A nanobody against a Desmospora WYL domain-containing protein

The target was a WYL domain-containing protein from Desmospora, possibly a single domain of it: MIDETLRQAIRQEVPVQMIYLDQKGCITQRWVRVQSISRADILVYCLHKRAYRRFKRERVLAAALEDWSFSRCGMTGSTGMIGVD

The starting nanobody, numbered sequentially along its chain, was: QVQLVESGGGLVQAGGSLRLACIASGRTASRRSVAWFRQAPGKEREFVAAIFRVLGATYYGESVKGRFTISRDNAKNTVYLQMNRLKPEDTAVYFCAADGGGYLDIRNPSDYDFWGQGTQVTVSS

Predicted starting complex, target first:
């Protein structure tokens, strides 16, 4: 239920950890705040890159609402705001 | 800090099986994506398998798909690699690695922050 997870993340204003298949065929893990969901795309704020990105919905392989203990960041650096330890 | 220790390596005949364990220290270790890489002499590290923190999704390198299974026991902070139908080409030092919490390209060793010391697997014909 990837779509329901993304909608729930918007409603609850919480980050999503997602697995995304990029255009190069690489399987990637990302931290995002979902801003909107359209028919083919999702608009997100990428926490790692501090930028808005559009991702293809069909390329989102998995998504989960973030564990609050993992979403705390800023202890190690700005690019690692979702880092642990 | 996360520390990783591999175990279960050894010598096995072709067609045999081996189970590697990656034992992590630290409570947050169970909340990380973990991958196995391997390196044969004179070659670059090769992605073998990974298990993501997101829903425990698993992915495999083409050369091991169907033969190897990655799994996780969160209670023991341990990730296993079950290796079946081993071939001489599987001979390598096997390393486990864990992500640091940021962006991760699953196949890219540089995106993993924590590494074990490696365990030797030798498959004889």
């Amino acid at each position: 239920m990837i779509d329901e997870t993304l909608r729930q993340a918007i409603r609850q204003e919480v980050p999503v950890q997602m697995i995304y298949l990029d255009q190069k065929g690489c399987i990637t893990q990302r931290w995002v705040r979902v801003q909107s969901i359209s028919r083919a795309d999702i608009l997100v704020y990428c926490l790692h890159k501090r930028a808005y990105r559009r991702f293809k919905r069909e390329r989102v392989l998995a998504a989960a609402l973030e564990d609050w203990s993992f979403s705390r960041c800023g202890m190690t650096g700005s690019t690692g705001m979702i880092g642990v330890d | 800090q996360v520390q990783l220790v591999e175990s279960g390596g050894g010598l096995v005949q072709a067609g045999g099986s081996l189970r590697l364990a990656c034992i992590a220290s630290g409570r947050t270790a169970s909340r990380r994506s973990v991958a196995w890489f391997r390196q044969a002499p004179g070659k670059e590290r090769e992605f073998v398998a990974a298990i993501f923190r997101v829903l425990g999704a698993t992915y495999y390198g083409e050369s091991v798909k169907g033969r190897f299974t990655i799994s996780r026991d969160n209670a023991k902070n341990t990730v296993y690699l079950q290796m079946n139908r081993l071939k001489p080409e599987d001979t390598a030092v096997y390393f486990c690695a864990a992500d640091g919490g940021g962006y991760l390209d699953i196949r890219n060793p540089s995106d993993y922050d924590f590494w074990g010391q490696g365990t030797q697997v030798t498959v004889s014909s």

All structures and binding outcomes here were predicted by computation, not measured.

Carrying p.Arg32His/p.Asp105Asn, the first mutant was predicted to bind better than the starting design. Position 32, in the binder's CDR1, had no lasting hold on the target with either residue. In CDR3, Asp105 had rested against target Cys26, whereas the neutral Asn only grazed target Cys26, Ile27 and Thr28. These contacts did not explain the gain. Both replacements were carried forward.

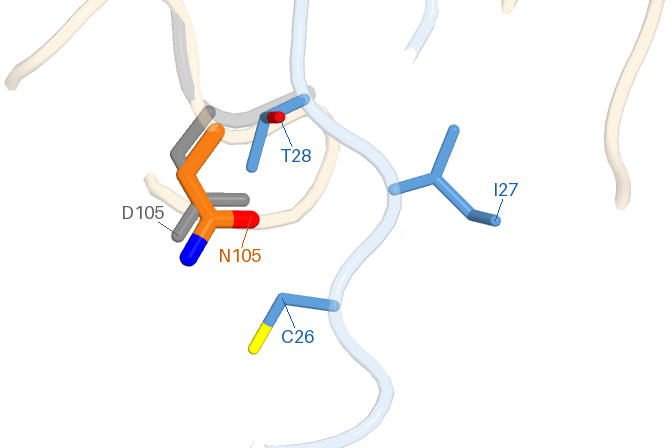
Binder p.Asp105Asn beside target Cys26, Ile27 and Thr28, with the old side chain gray, the new one orange and target residues blue. Here and below, any dashes link polar atoms that lie close in one sampled model; only those that persist from model to model count as bonds in the text.

Basically, p.Tyr59Leu/p.Asn105Phe pushed predicted binding far downward from the best design so far. In the binder's CDR2, Tyr59 had covered target Ile19 and Ile27, but the shorter Leu reached only Ile27. Phe105 lay against target Cys26 and Thr28, yet the binder moved, and its Phe52 lost target Gln29. Poorer cover of the two isoleucines may have contributed, as may the new bulk at 105.

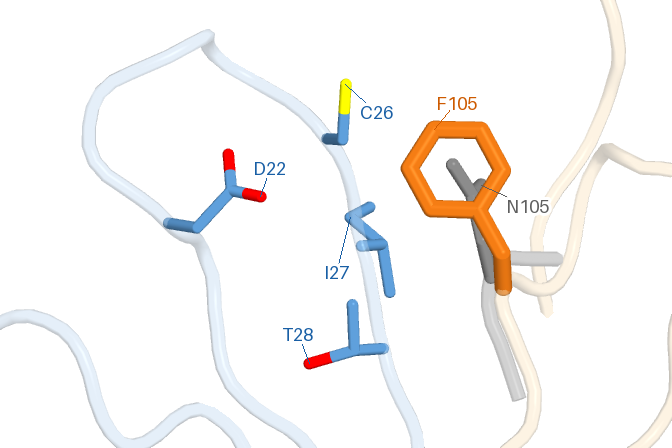
Binder p.Asn105Phe with target Asp22, Cys26, Ile27 and Thr28.

With p.Arg27Tyr/p.Gly102Leu in the binder, predicted binding was about on par with the best design so far. Gly102 in CDR3 had only brushed target Gln29. Leu formed a backbone-to-backbone hydrogen bond with target Trp31 and nestled against Trp31, Leu47 and His48. Meanwhile, binder position 27 lost its contact with target Asp85, and binder Arg53 traded a salt bridge with target Glu66 for a hydrogen bond to Gln17. Gains and losses may have cancelled, and the mutant was set aside.

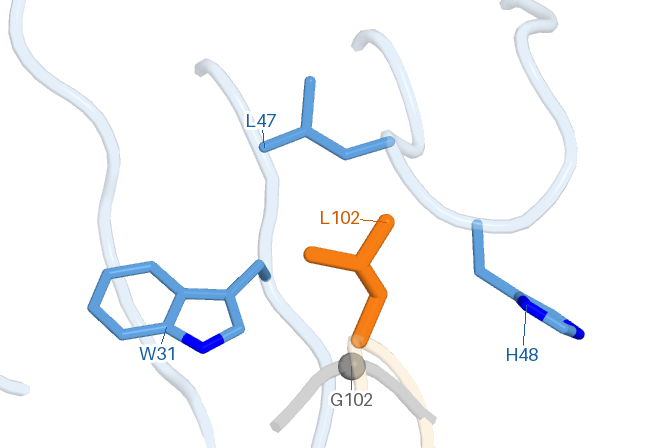
Binder p.Gly102Leu with target Trp31, Leu47 and His48.

For this binder, p.Asp99Glu/p.Ile106Glu greatly hindered predicted binding. Both CDR3 positions kept their contacts: 99 still hydrogen-bonded to target Gln29, and 106 still lay against target Ile27 and paired with its backbone. Only binder Arg27's contact with target Asp85 disappeared, so the contacts explained little. One plausible cost was pressing a charged carboxylate, which prefers water, against a nonpolar isoleucine.

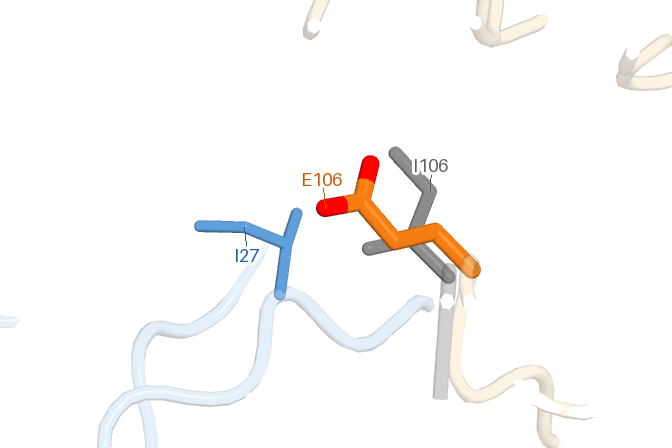
Binder p.Ile106Glu beside target Ile27.

Carrying p.Phe52His/p.Tyr59Ser/p.Ile106Leu, the binder was impaired in predicted binding relative to the best design so far. Its Phe52 had touched target Ile19, Ile27 and Gln29; His kept Ile19 and hydrogen-bonded to Gln29 but lost Ile27. Binder Ser59 gave up both target isoleucines, while Leu106 behaved much like Ile. Two CDR2 residues had become smaller and more polar, probably leaving this hydrophobic patch less well covered.

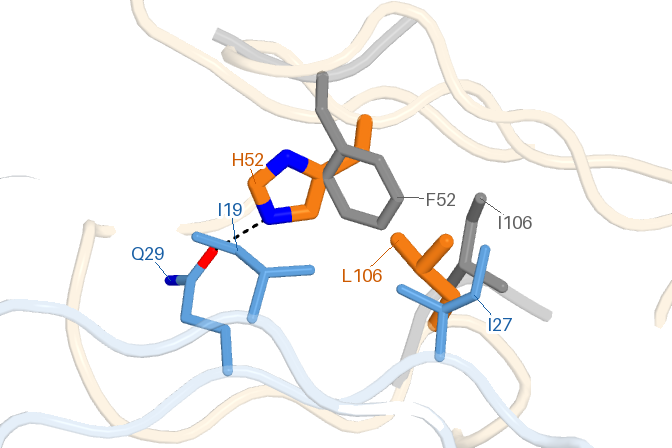
Binder p.Phe52His/p.Ile106Leu with target Ile19, Ile27 and Gln29.

Basically, p.Gly102Leu/p.Ile106Met pushed predicted binding upward. Binder Leu102 again gained the backbone bond to target Trp31 and sat against Trp31, Leu47 and His48, offering a nonpolar side chain where glycine had none. Binder Met106 preserved both the backbone bond and the side-chain contact with target Ile27. This time nothing was lost elsewhere. The new contacts pointed to Leu102, although it was never tested alone. This became the best design so far.

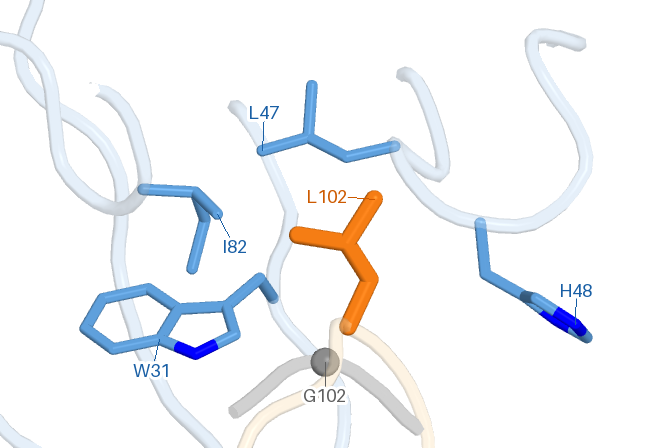
Binder p.Gly102Leu with target Trp31, Leu47, His48 and Ile82.

With p.Thr28Gly/p.His32Arg/p.Ser33Ile in CDR1, the mutant was likely a better binder than the best design so far, by prediction. Binder position 28 stayed out of contact, and Ile33 exchanged serine's hydrogen bond to target Gln29 for close packing. The binder settled into a new position, where Arg32, unlike the idle His, hydrogen-bonded to target Gln17 and the backbone of Leu65 and Glu66, and leaned on Phe70. Binder Phe52 left target Ile27 and Gln29 for Gln17, Ala62 and Ala64.

Arginine's long reach and several hydrogen-bond donors suited such a site. Yet the same arginine had been idle in the starting design, so its role apparently depended on the other replacements. All three from this mutant were carried forward.

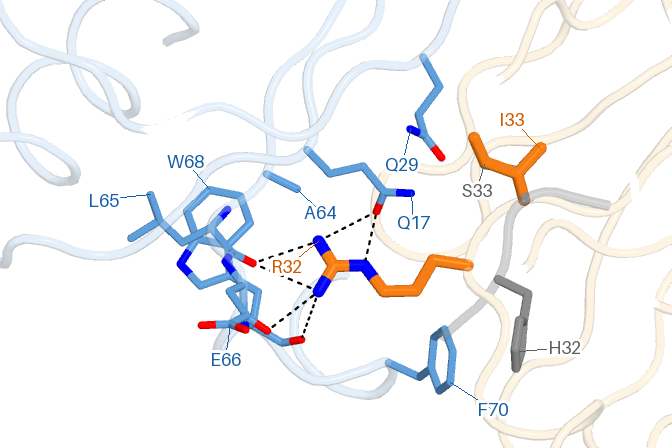
Binder p.His32Arg/p.Ser33Ile, with the old binder laid onto the new pose, near target Gln17, Gln29, Leu65, Glu66 and Phe70.

For this binder, p.Arg32Val/p.Leu102Gly/p.Tyr103Val severely hindered predicted binding. The mutant could not be placed reliably on the target. Valine could not supply Arg32's side-chain hydrogen bonds, glycine removed the leucine beside target Trp31, and Val103 lacked the ring that had spanned target Thr28, Arg30 and His48. With two loops altered together, the blame could not be divided.

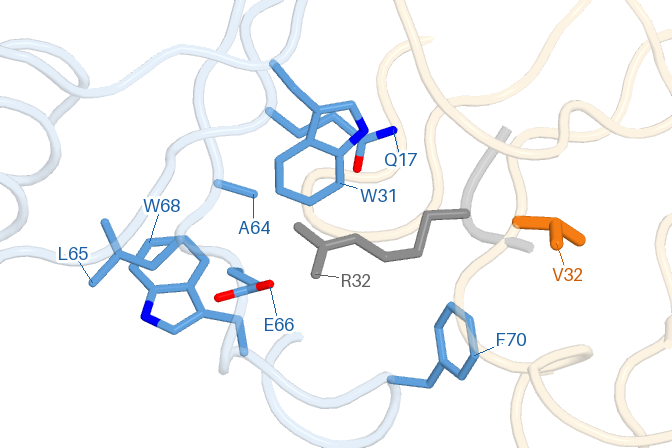
Binder p.Arg32Val, laid onto the earlier design's pose, near target Gln17, Leu65, Glu66 and Phe70.

Carrying p.Phe52Val/p.Tyr59Glu/p.Leu104Ile, the binder was predicted to bind far more weakly than the best design so far. Its Val52 kept target Ile19 but lost Gln17, Ala62 and Ala64, and its Glu59 retained only target Ile27. Binder Ile104 preserved leucine's backbone bond and contact with target Gln29. The binder also moved, breaking Arg32's hydrogen bonds. Losing both CDR2 rings may have removed support for that arrangement.

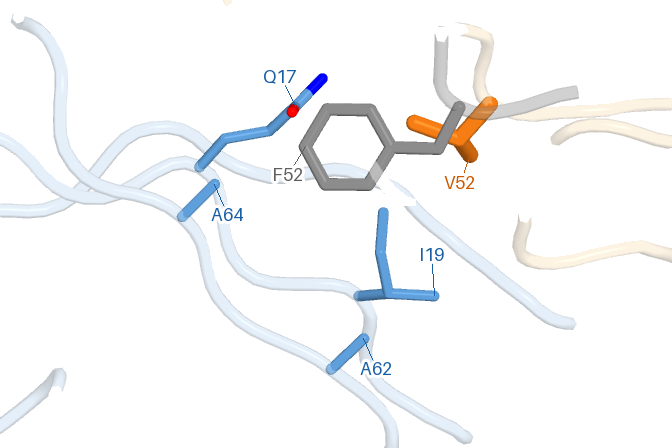
Binder p.Phe52Val with target Gln17, Ile19, Ala62 and Ala64.

Basically, p.Leu102Gly/p.Tyr103Gly pushed predicted binding steeply downward. No dependable complex emerged, even with binder Arg32 retained. Gone were the two side chains that had flanked target His48 and reached Trp31, Leu47, Thr28 and Arg30. Adjacent glycines could also have loosened CDR3, making its backbone harder to align with the target strand.

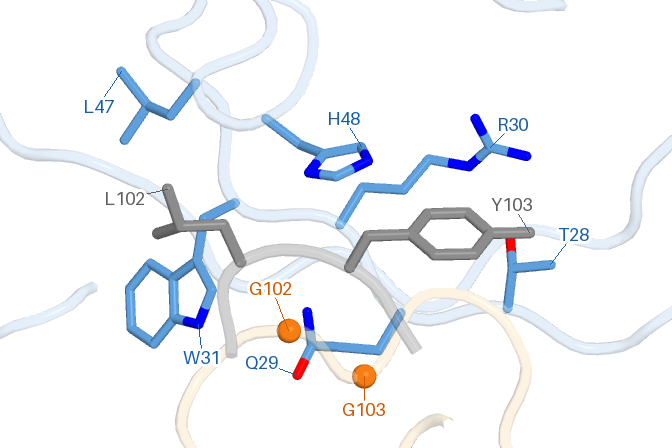
Binder p.Leu102Gly/p.Tyr103Gly, laid onto the earlier design's pose, near target Thr28, Arg30, Trp31, Leu47 and His48.

With p.Leu102Tyr/p.Leu104His/p.Met106Glu in the binder, the prediction was for far poorer binding than the best design so far. Its placement was too uncertain to read contacts from. All three original residues had combined nonpolar side chains with backbone bonds, to target Trp31, Gln29 and Ile27 respectively. Larger or more polar substitutes may have disrupted this pairing, and Glu106 again put a charge at a position that had faced isoleucine.

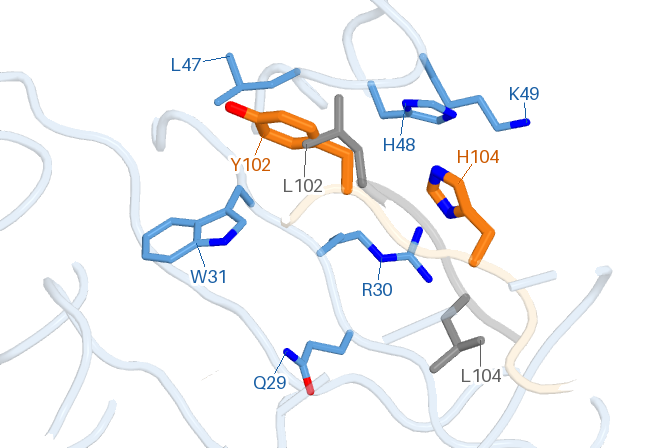
Binder p.Leu102Tyr/p.Leu104His near target Gln29, Arg30, Trp31, Leu47 and His48.

For this binder, p.Ile33Leu/p.Leu102Thr/p.Tyr103Arg strongly hindered predicted binding. Binder Leu33 still met target Gln29, but Thr102 kept only target His48, losing Trp31, Leu47 and its backbone bonds. Binder Arg103 lost target Thr28 and brought a positive charge close to target Arg30, a likely repulsion that neutral tyrosine had avoided. The binder shifted, and its Arg32 hydrogen bonds were lost.

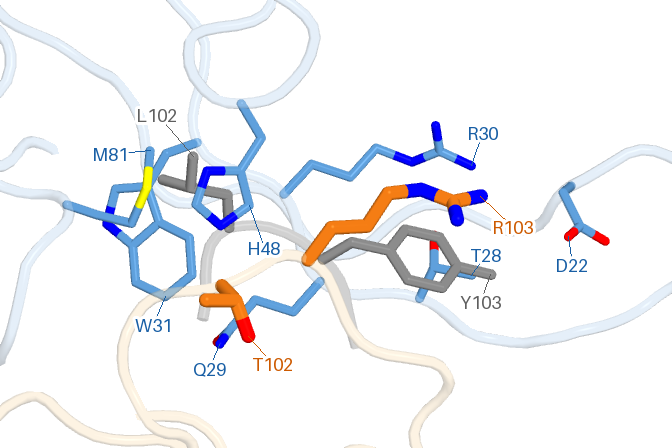
Binder p.Leu102Thr/p.Tyr103Arg, with the old binder laid onto the new pose, near target Thr28, Arg30, Trp31 and His48.

Carrying p.Arg32Gly/p.Gly56Glu/p.Asn105Gln, the binder was heavily impaired in predicted binding relative to the best design so far. Its Gly32 merely skimmed target Gln17 and Gln29, making none of arginine's hydrogen bonds. Binder position 56 remained out of contact, while Gln105 fitted against target Cys26 and Thr28. As the binder moved, its Phe52 lost target Gln17, Ala62 and Ala64. Removing the arginine was the likeliest cause, though not an isolated one.

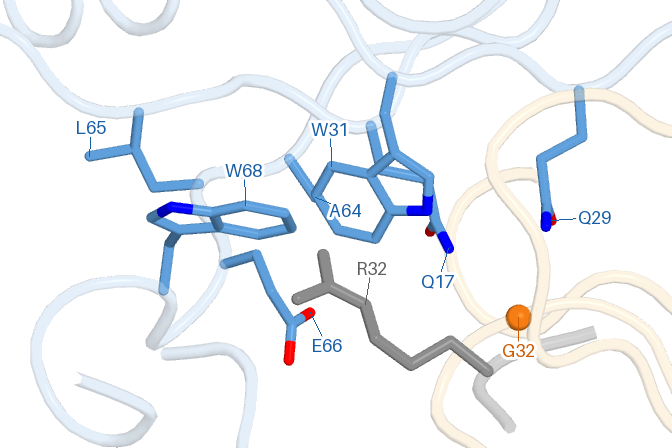
Binder p.Arg32Gly near target Gln17, Gln29, Leu65 and Glu66.

Basically, p.Arg32Phe/p.Leu102Ile/p.Leu104Ile pushed predicted binding a long way down. No trustworthy binding arrangement was found. Phenylalanine offered bulk at binder position 32 but no side-chain donors for target Gln17 or the backbone of Leu65 and Glu66. Isoleucine branches closer to the backbone than leucine, so it may also have fitted less well beside target Trp31 and Gln29.

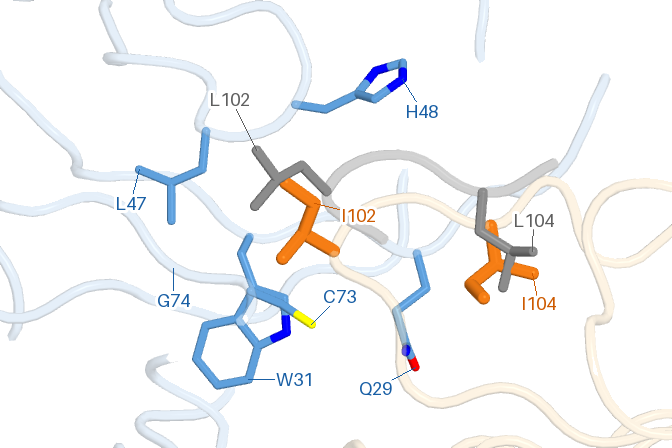
Binder p.Leu102Ile/p.Leu104Ile near target Gln29, Trp31, Leu47 and His48.

With p.Ile33Ser/p.Asp99Met/p.Leu102Ile in the binder, predicted binding fell far below the best design so far. Binder Ser33 regained its hydrogen bond to target Gln29, and Met99 pressed against that glutamine, which Asp had only grazed. Binder Ile102 kept leucine's contacts except the backbone bond to target Gln29. However, binder Phe52 returned to target Ile27 and Gln29, and binder Arg32 lost its hydrogen bonds. This drift toward the earlier arrangement suggested that Ile33 had helped to stabilize the newer one.

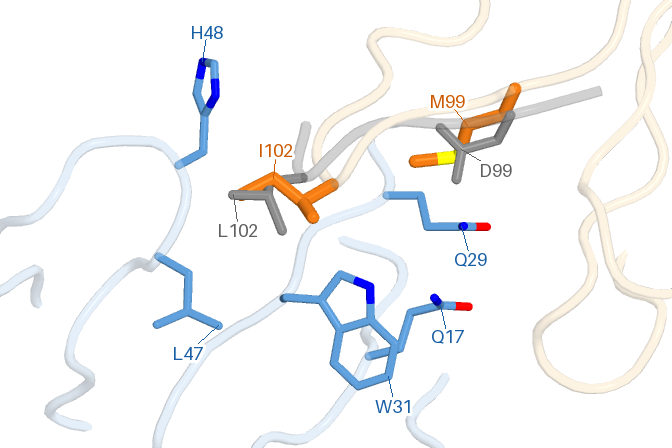
Binder p.Asp99Met/p.Leu102Ile with target Gln17, Gln29, Trp31, Leu47 and His48.

For this binder, p.Val54Leu/p.Asp99Asn/p.Leu104Val hindered predicted binding. In CDR2, Val54 had sat against target Trp68 and Phe70, whereas the longer Leu only brushed target Ala64. Binder Asn99 gained a hydrogen bond to target Gln29, and Val104 kept leucine's contacts there. Once more the binder moved and its Arg32 hydrogen bonds broke. The added bond apparently did not make up for these losses.

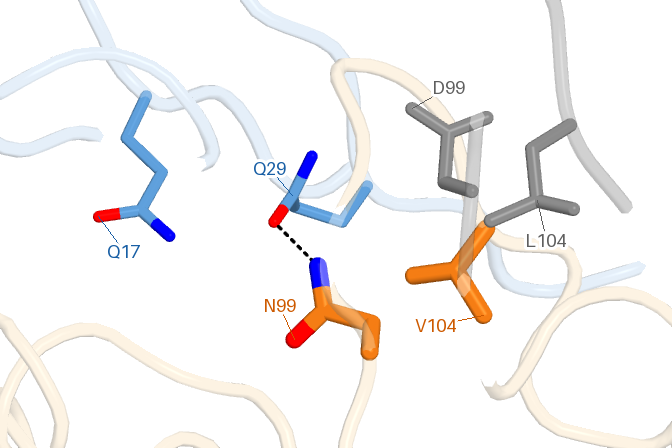
Binder p.Asp99Asn/p.Leu104Val with target Gln17 and Gln29.

The best design overall was therefore the seventh mutant, which differed from the start by p.Thr28Gly/p.Ser33Ile/p.Gly102Leu/p.Asp105Asn/p.Ile106Met, with Arg32 restored. It was predicted to bind far better than the starting design, through a confidently modelled interface.

Its sequence was: QVQLVESGGGLVQAGGSLRLACIASGRGASRRIVAWFRQAPGKEREFVAAIFRVLGATYYGESVKGRFTISRDNAKNTVYLQMNRLKPEDTAVYFCAADGGLYLNMRNPSDYDFWGQGTQVTVSS

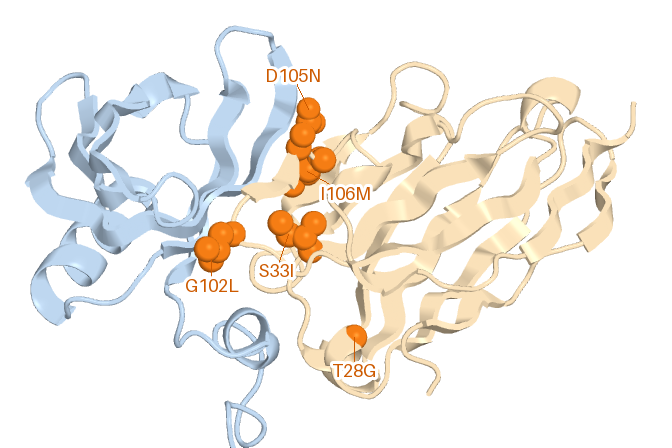
The whole final complex, with the target pale blue, the binder pale orange and side chains that differ from the start as orange spheres.

So what did this target want? The predictions favored a CDR3 whose backbone paired with target Ile27, Gln29 and Trp31, with nonpolar side chains at binder positions 102, 104 and 106: leucine, leucine and methionine in the best design. Binder Tyr103 supplied a neutral ring beside target Arg30 and His48. In CDR2 they favored aromatic Phe52 and Tyr59 around target Ile19, and compact Val54 against target Trp68 and Phe70. In CDR1 they favored Ile33 against target Gln29, alongside Arg32 bonded to target Gln17 and the backbone of Leu65 and Glu66.

Because replacements always came in groups, the warnings were inferences too. The predictions argued against glutamate near the target's isoleucines, positive charge beside its Arg30, smaller residues in place of the binder's interface rings or Leu102, and any change that pulled binder Arg32 away from its hydrogen-bond partners once it had found them.